# Side-chain substitutions in a minibinder against a peptidase M24 domain-containing protein

Our target is a peptidase M24 domain-containing protein from an unclassified Undibacterium.

Target sequence: MSMFRKPKPVPANTVETNQQIAALVSVQNRIFPRLIDSLQAGVSTADVAMLADELAREHGVHSSLPLMNGFPAGISISVNQEIMNGVPRSDKLLKDGDVVKLAFGLHHQQRAFSMQNWTVQIGAGTAIAGDLLGPSEL

Starting minibinder: MKYILQMMMVGYLDEDGELYYYVTSVKLKDENYKIVNTVEDDFDNVEVDADEESKKIEINADSKDGITLKFKDDDGEVFKTVTLYFKQ

Modelled complex:
Amino acid sequence: MSMFRKPKPVPANTVETNQQIAALVSVQNRIFPRLIDSLQAGVSTADVAMLADELAREHGVHSSLPLMNGFPAGISISVNQEIMNGVPRSDKLLKDGDVVKLAFGLHHQQRAFSMQNWTVQIGAGTAIAGDLLGPSEL
Amino acid sequence: MKYILQMMMVGYLDEDGELYYYVTSVKLKDENYKIVNTVEDDFDNVEVDADEESKKIEINADSKDGITLKFKDDDGEVFKTVTLYFKQ
Repeated sequence: MSMFRKPKPVPANTVETNQQIAALVSVQNRIFPRLIDSLQAGVSTADVAMLADELAREHGVHSSLPLMNGFPAGISISVNQEIMNGVPRSDKLLKDGDVVKLAFGLHHQQRAFSMQNWTVQIGAGTAIAGDLLGPSEL
Repeated sequence: MKYILQMMMVGYLDEDGELYYYVTSVKLKDENYKIVNTVEDDFDNVEVDADEESKKIEINADSKDGITLKFKDDDGEVFKTVTLYFKQ
């Protein structure tokens, strides 16, 4: 069932809303490196979801995914051939070579929203998360 | 760790209580993909930051299931589709 609404033109007079959005993006840019670093062989997708919930709590923000079609977790984690919107599971263990799709969004009072989607492949080698995320944007 | 795709979206709740999202950035780190901007009549404002023009992603904004990203090979054939679902 589709829950997406069609875009409308952005109102020119939403400076306050844009500031709230920028703050959410800044928090997202601090959280995602931690989530990506947690993607290791033997870690369950439920373990990653628990980390996402804890990081949201530490930053005083709320996941937007439960607001989207009643998604039953704070983060969507889909592995390899899984269709999108993968629900975190304690019996779903990650392994080297897995292609993992993370979808994690935040909201401020259900009025301002930020969403990031990352697709990565787990390897035994070096992670380069810092180079891809860059400095936090204001 | 190999980074393949980063996509960023922002949104707001309008005066009528409807939720809207905009794609603000799509970054590909896998050179087999191309960003292909597909303008859809049903989206008023779709923005794509196509940092690597040799990679193809087609954004289908007229999907009832959400925003669809299509990854295309050098021949223009779709080999992977990602759909984002949003609802208020």

All structures and binding effects here are model predictions, so experiments might tell a different story.

## Y21S

If we make Y21S, binding is predicted to be poorer than for the starting design, our first running best. The tyrosine, on the binder's second strand, lies against target F4, M68, F113 and M115. With serine, no reliable pose emerges, perhaps because so small a side chain leaves this hydrophobic patch uncovered.

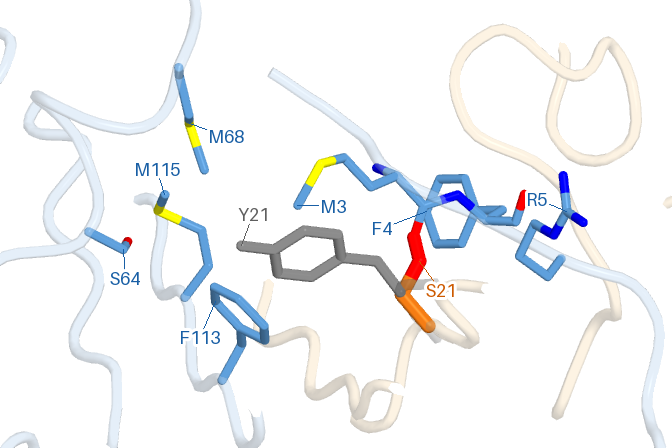
Y21S near target F4, M68, F113 and M115, with the old side chain gray, the new one orange and target residues blue. Dashes in these pictures mark polar contacts in a single prediction; the text follows the consensus of the predictions, so the two can differ.

## M7I

The M7I variant is a better predicted binder and becomes the running best. On the binder's first strand, both residues make a backbone hydrogen bond with target N117. The pose shifts, and binder L13 loses its backbone bond to target R111. These contacts don't explain the gain, though β-branched isoleucine generally suits strands.

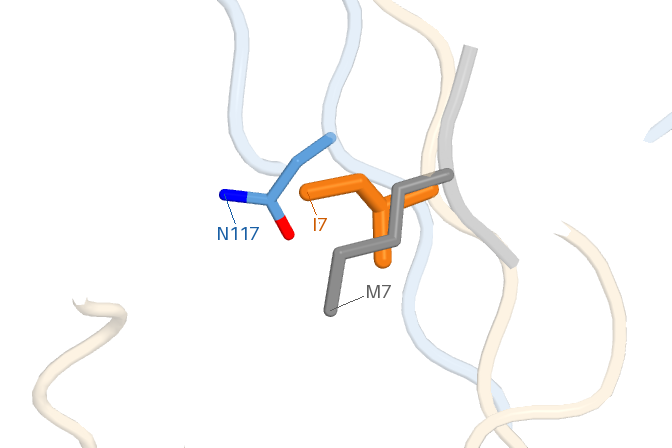
M7I beside target N117.

## K2S

For K2S, the computed result is rough parity with the running best, so we keep lysine. Either residue in this loop bonds to target Q121 backbone to backbone, which may be why the side chain matters little. Binder Y20 loses a hydrogen bond to target R5 without evident cost.

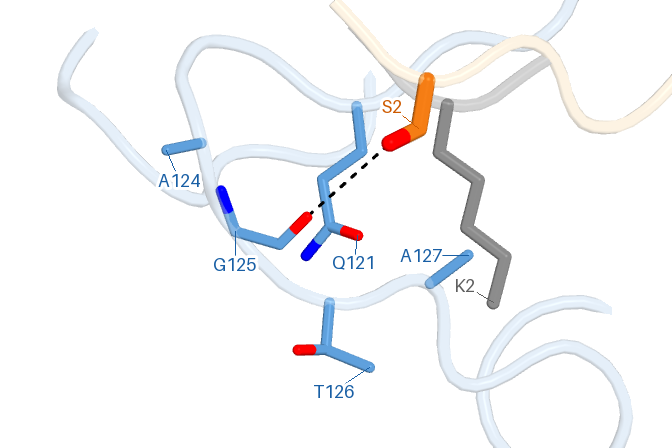
K2S with target Q121 and A124 through A127.

## M9L + D62S

With M9L + D62S in place, the target is predicted to be engaged worse than by the running best. First-strand leucine keeps methionine's backbone bond and side-chain contact with target M115. Loop position 62 goes from grazing target R5 to grazing F4. The pose shifts and even adds contacts near the binder's N-terminus, so the loss has no clear explanation. We drop both substitutions.

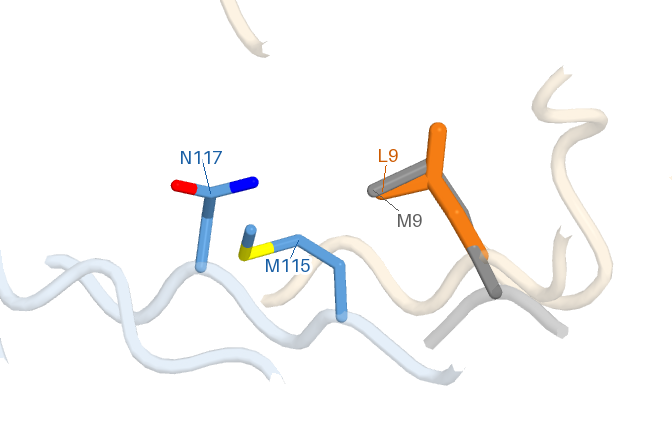
M9L beside target M115 and N117.

## L84T + Y85N

Modelled in complex with the target, L84T + Y85N seems to bind much like the running best, which stays. On the binder's sixth strand, threonine replaces leucine's packing against target N117 with a hydrogen bond, plausibly an even trade beside a polar amide. Position 85 only brushes target M84 and N85, before and after.

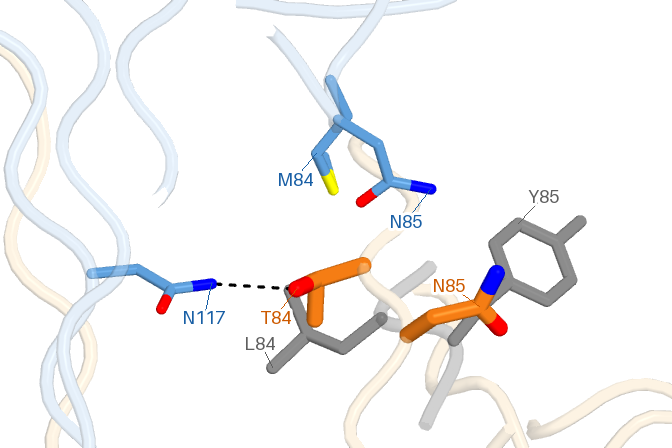
L84T + Y85N with target M84, N85 and N117.

## Y3W

Y3W shows greatly reduced predicted binding, and we discard it. The loop tyrosine rests against target I36, W118 and V120, and tryptophan keeps only the latter two. The pose shifts, separating binder L13 from target F113 and binder L84 from target N117. The larger ring may fit poorly enough to disturb distant parts of the interface.

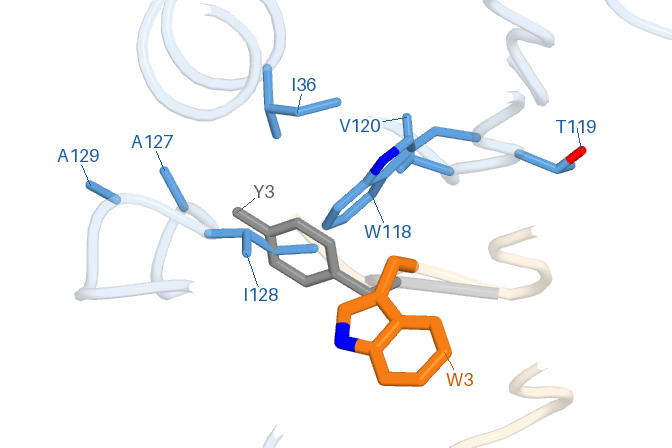
Y3W with target I36, W118, T119 and V120.

## M1I + L5H + D14N

If we make M1I + L5H + D14N, binding is likely to be poorer, so the running best stands. Terminal isoleucine preserves methionine's contacts with target I36, V120 and I122. First-strand histidine keeps the backbone bond to target T119 and adds hydrogen bonding and packing there, while position 14 loses its charge and its faint contact with target K8.

In the shifted pose, binder L13 and Y21 leave target F113 and M115, respectively. That may outweigh the new contacts, but we cannot blame any one substitution.

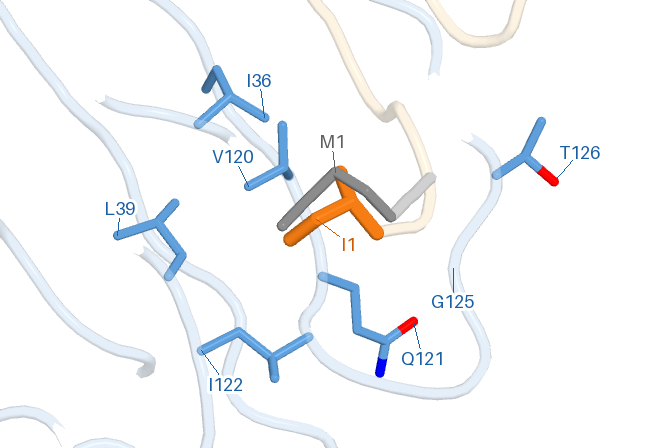
M1I with target I36, L39, V120 and I122.

## M8R + D62S

The M8R + D62S variant is a better predicted binder, and we carry both substitutions forward. First-strand arginine keeps methionine's contact with target Q116 and also reaches V25, while position 62 loses its slight touch on target R5. As the pose shifts, binder Q6 hydrogen-bonds to target Q116, binder I4 settles against target W118 and V120, and binder M1 leaves its hydrophobic patch.

Arginine's long chain can pack while its charge stays solvated. D62S also appeared in a losing design, which hints at M8R as the cause without isolating it.

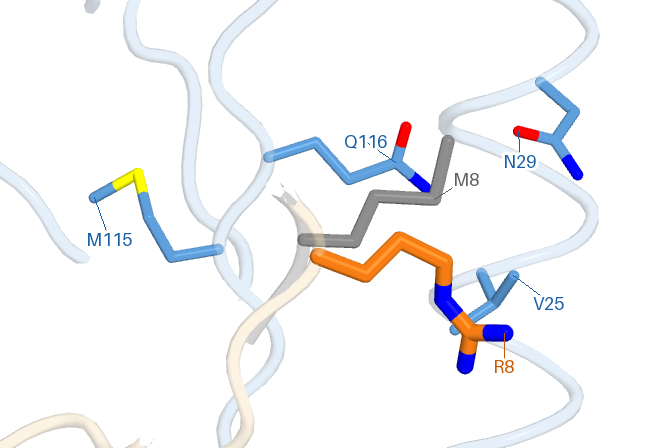
M8R with target V25, N29, M115 and Q116.

## Y3E + Y21P + D51K

For Y3E + Y21P + D51K, the computed result is a loss relative to the running best, which we retain. The binder adopts a different pose. Y3, by now only skimming the target, becomes a glutamate against target W118, and loop position 51 loses a marginal contact with target M68.

Proline gives up Y21's hydrogen bond to target S64 and its packing with M115, touching F113 instead. Lacking both an aromatic ring and a backbone NH, it is a plausible but unproven culprit.

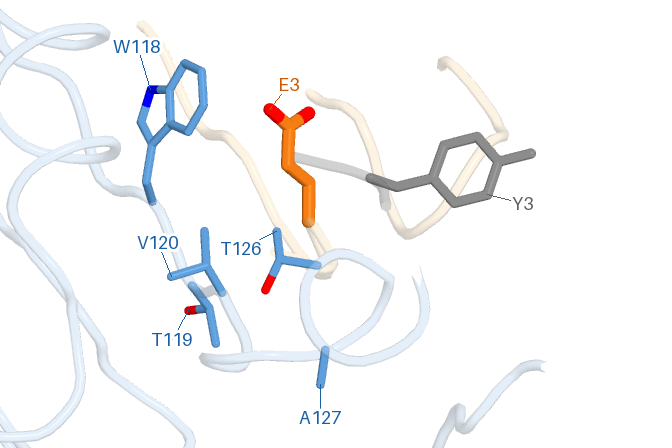
Y3E with target W118, T119 and V120.

## Y21F

With Y21F in place, the target is predicted to be engaged about as well as by the running best, so tyrosine stays. Phenylalanine cannot hydrogen-bond to target S64, but in a shifted pose it keeps M115 and adds M68. Taken with serine and proline, this suggests that the ring matters more than the hydroxyl.

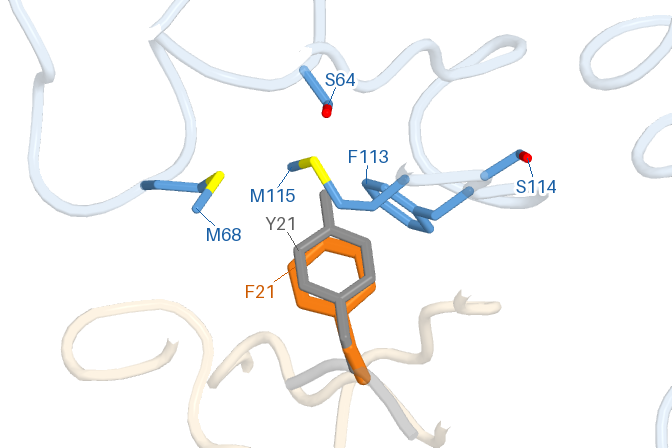
Y21F with target S64, M68, F113 and M115.

## G11S + A61V

Modelled with the target, G11S + A61V appears to be a far weaker binder, and we keep neither substitution. First-strand glycine makes a backbone bond with target F113, whereas serine hardly reaches it. Nearby, binder V10 loses target I21 and binder L13 loses target F113.

Loop position 61 moves from a light touch on target G130 and D131 to firmer contact with G130 and L133. The damage clusters around position 11, suggesting little room for a side chain there, although the substitutions are not tested separately.

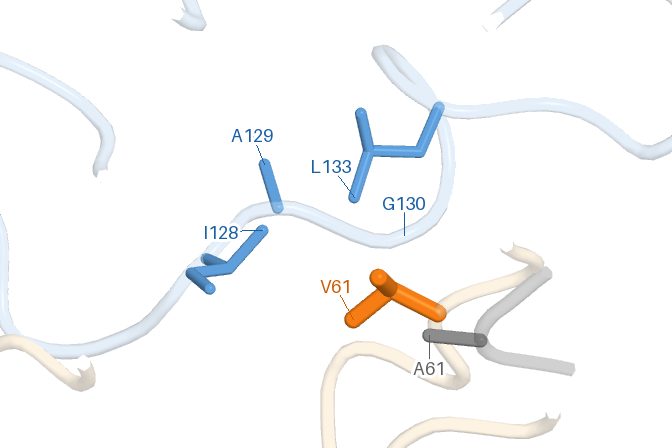
A61V with target I128, A129, G130 and L133.

## K29L + D41N + N45M

K29L + D41N + N45M shows improved predicted binding and becomes the running best. On the second strand, a lysine that scarcely meets target W118 becomes a leucine resting against it, a natural pairing of aliphatic and aromatic surfaces. Loop position 41 has no lasting target contact either way, and position 45 loses a glancing one with target R5.

The pose shifts, with binder K2 gaining a hydrogen bond to the target's G123 backbone and binder R8 leaving target V25. Leucine offers the simplest explanation, but the credit belongs to the set.

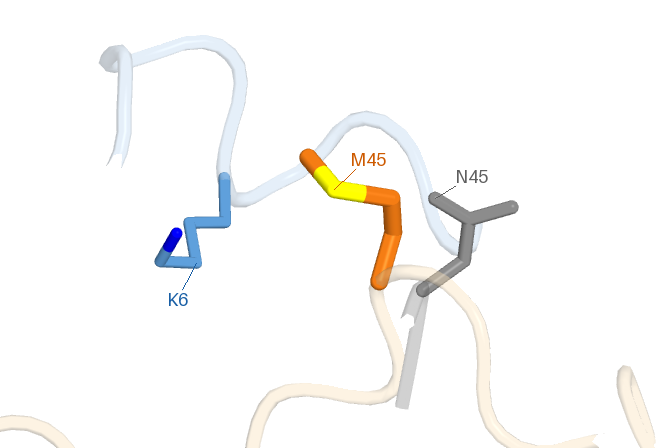
N45M near target K6.

## K55E

If we make K55E, binding is likely to be comparable, and the running best is unchanged. Neither residue in this loop holds a target contact, which may explain why reversing the charge does so little. Binder K2's bond to target G123 disappears without apparent penalty.

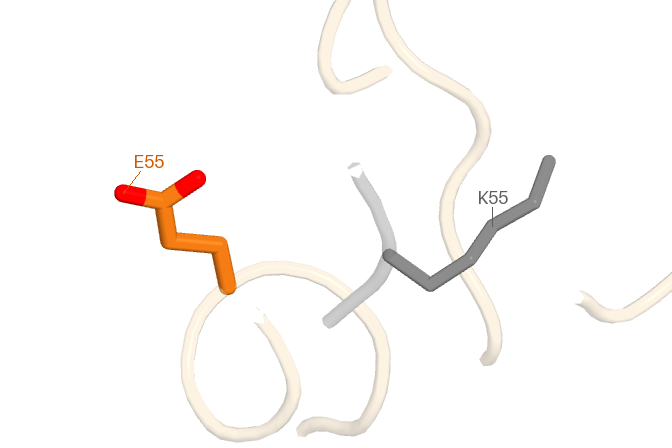
K55E, with the old binder laid onto the new pose and no target residue close enough to draw.

## M1I + L13M + N60I

The M1I + L13M + N60I variant is predicted to be about as good a binder as the running best, and is not adopted. First-strand methionine keeps leucine's contact with target F113 and extends to L67, so this site seems to accept either hydrophobic chain. Position 1 loses its fleeting contacts, and position 60, on the fourth strand, stays off the target.

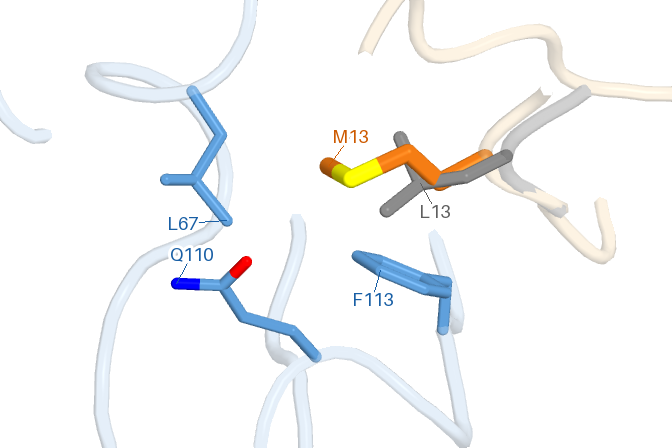
L13M with target L67, Q110 and F113.

## L5F + F79K

For L5F + F79K, the computed result is a loss relative to the running best, so we drop both. Phenylalanine keeps leucine's backbone bond to target T119 and adds side-chain contact as the pose shifts. Position 79, on the sixth strand, has no stable target contact in either form. The contacts leave the loss unexplained, though replacing a hydrophobic residue with lysine could unsettle the binder's own fold.

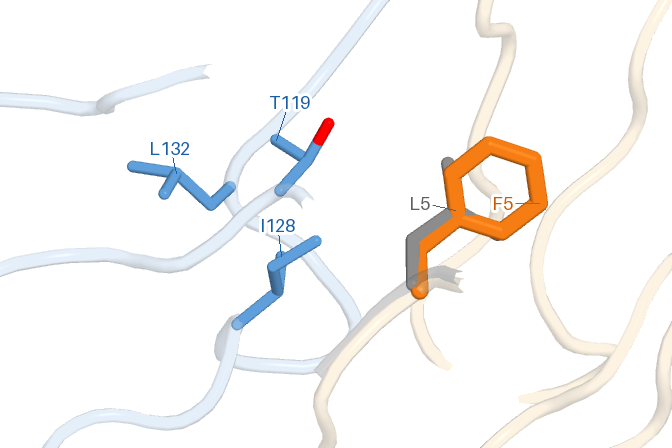
L5F with target T119, I128 and L132.

## K55Q

With K55Q in place, the target is predicted to be engaged about as well as by the running best, and lysine stays. The pose shifts and binder F79 meets target F4, but position 55 still makes no persistent contact. Positive, negative and neutral side chains all seem acceptable here.

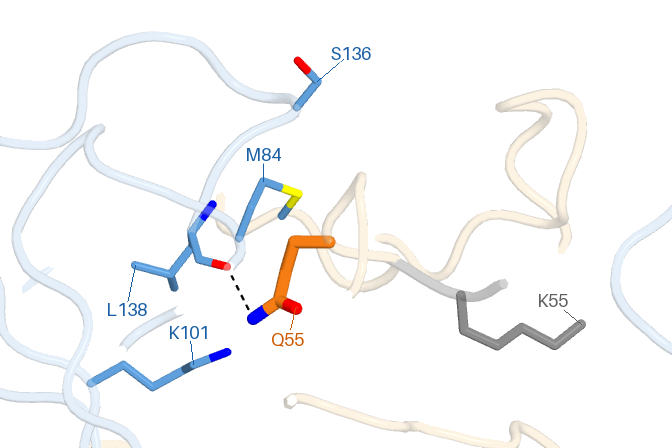
K55Q, with the old binder laid onto the new pose, near target M84, K101, S136 and L138.

## M9W + L13F + Y22Q

Modelled with the target, M9W + L13F + Y22Q seems a weaker binder and is set aside. Tryptophan keeps methionine's backbone bond and packing with target M115 but trades N117 for L138. Phenylalanine stays against target F113 and gains a backbone bond to R111. On the second strand, glutamine loses tyrosine's contact with target V10.

The pose shifts, parting binder Q6 from target Q116 and binder Y21 from target S64 and M115. Added bulk or the missing tyrosine could be responsible.

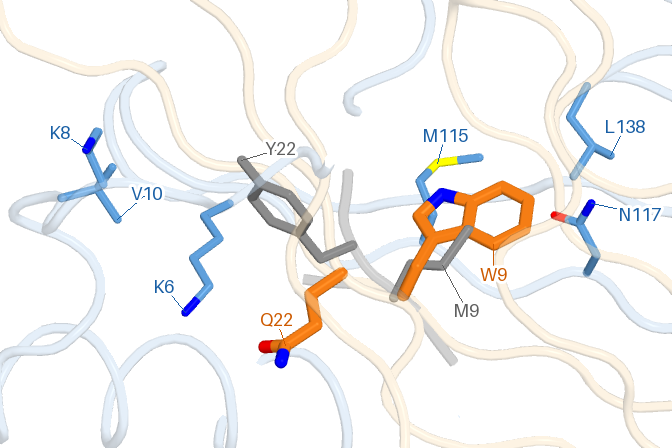
M9W and Y22Q with target K8, V10, M115, N117 and L138.

## What this target wants from a binder

The overall best design carries M7I + M8R + K29L + D41N + N45M + D62S. It is predicted to bind far better than the start, with a confidently modelled interface.

Final sequence: MKYILQIRMVGYLDEDGELYYYVTSVKLLDENYKIVNTVENDFDMVEVDADEESKKIEINASSKDGITLKFKDDDGEVFKTVTLYFKQ

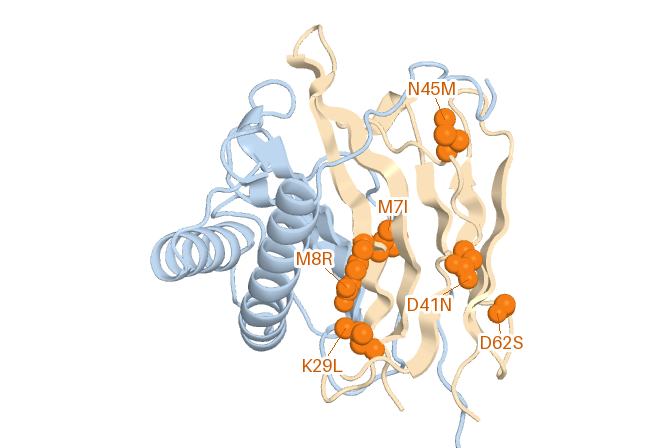
The final complex, with the target pale blue, the binder pale orange and side chains that differ from the start as orange spheres.

The predictions favor a binder strand paired along the target's strand, with binder L5, I7, M9 and G11 making backbone bonds to target T119, N117, M115 and F113. They favor isoleucine over methionine at 7 and an aromatic ring at 21 against target M115. They also support leucine or methionine at 13 against target F113 and, on evidence from combined substitutions, glycine at 11, methionine at 9, arginine at 8 and leucine at 29.

Target W118 gathers binder I4, Q6, L29 and Y33, while binder I59, I67 and F86 cover the target's L132 to P135 loop. Binder D14 and D74 form salt bridges with target K8 and R5, respectively. Most of these contacts are not tested individually.

The predictions argue against serine at 21 and tryptophan at 3, and less directly against proline at 21, serine at 11 and aromatic rings at 5 or 9. Extra local contacts alone do not ensure better predicted binding, so the models favor substitutions that also preserve the strand pairing and the hydrophobic packing around it.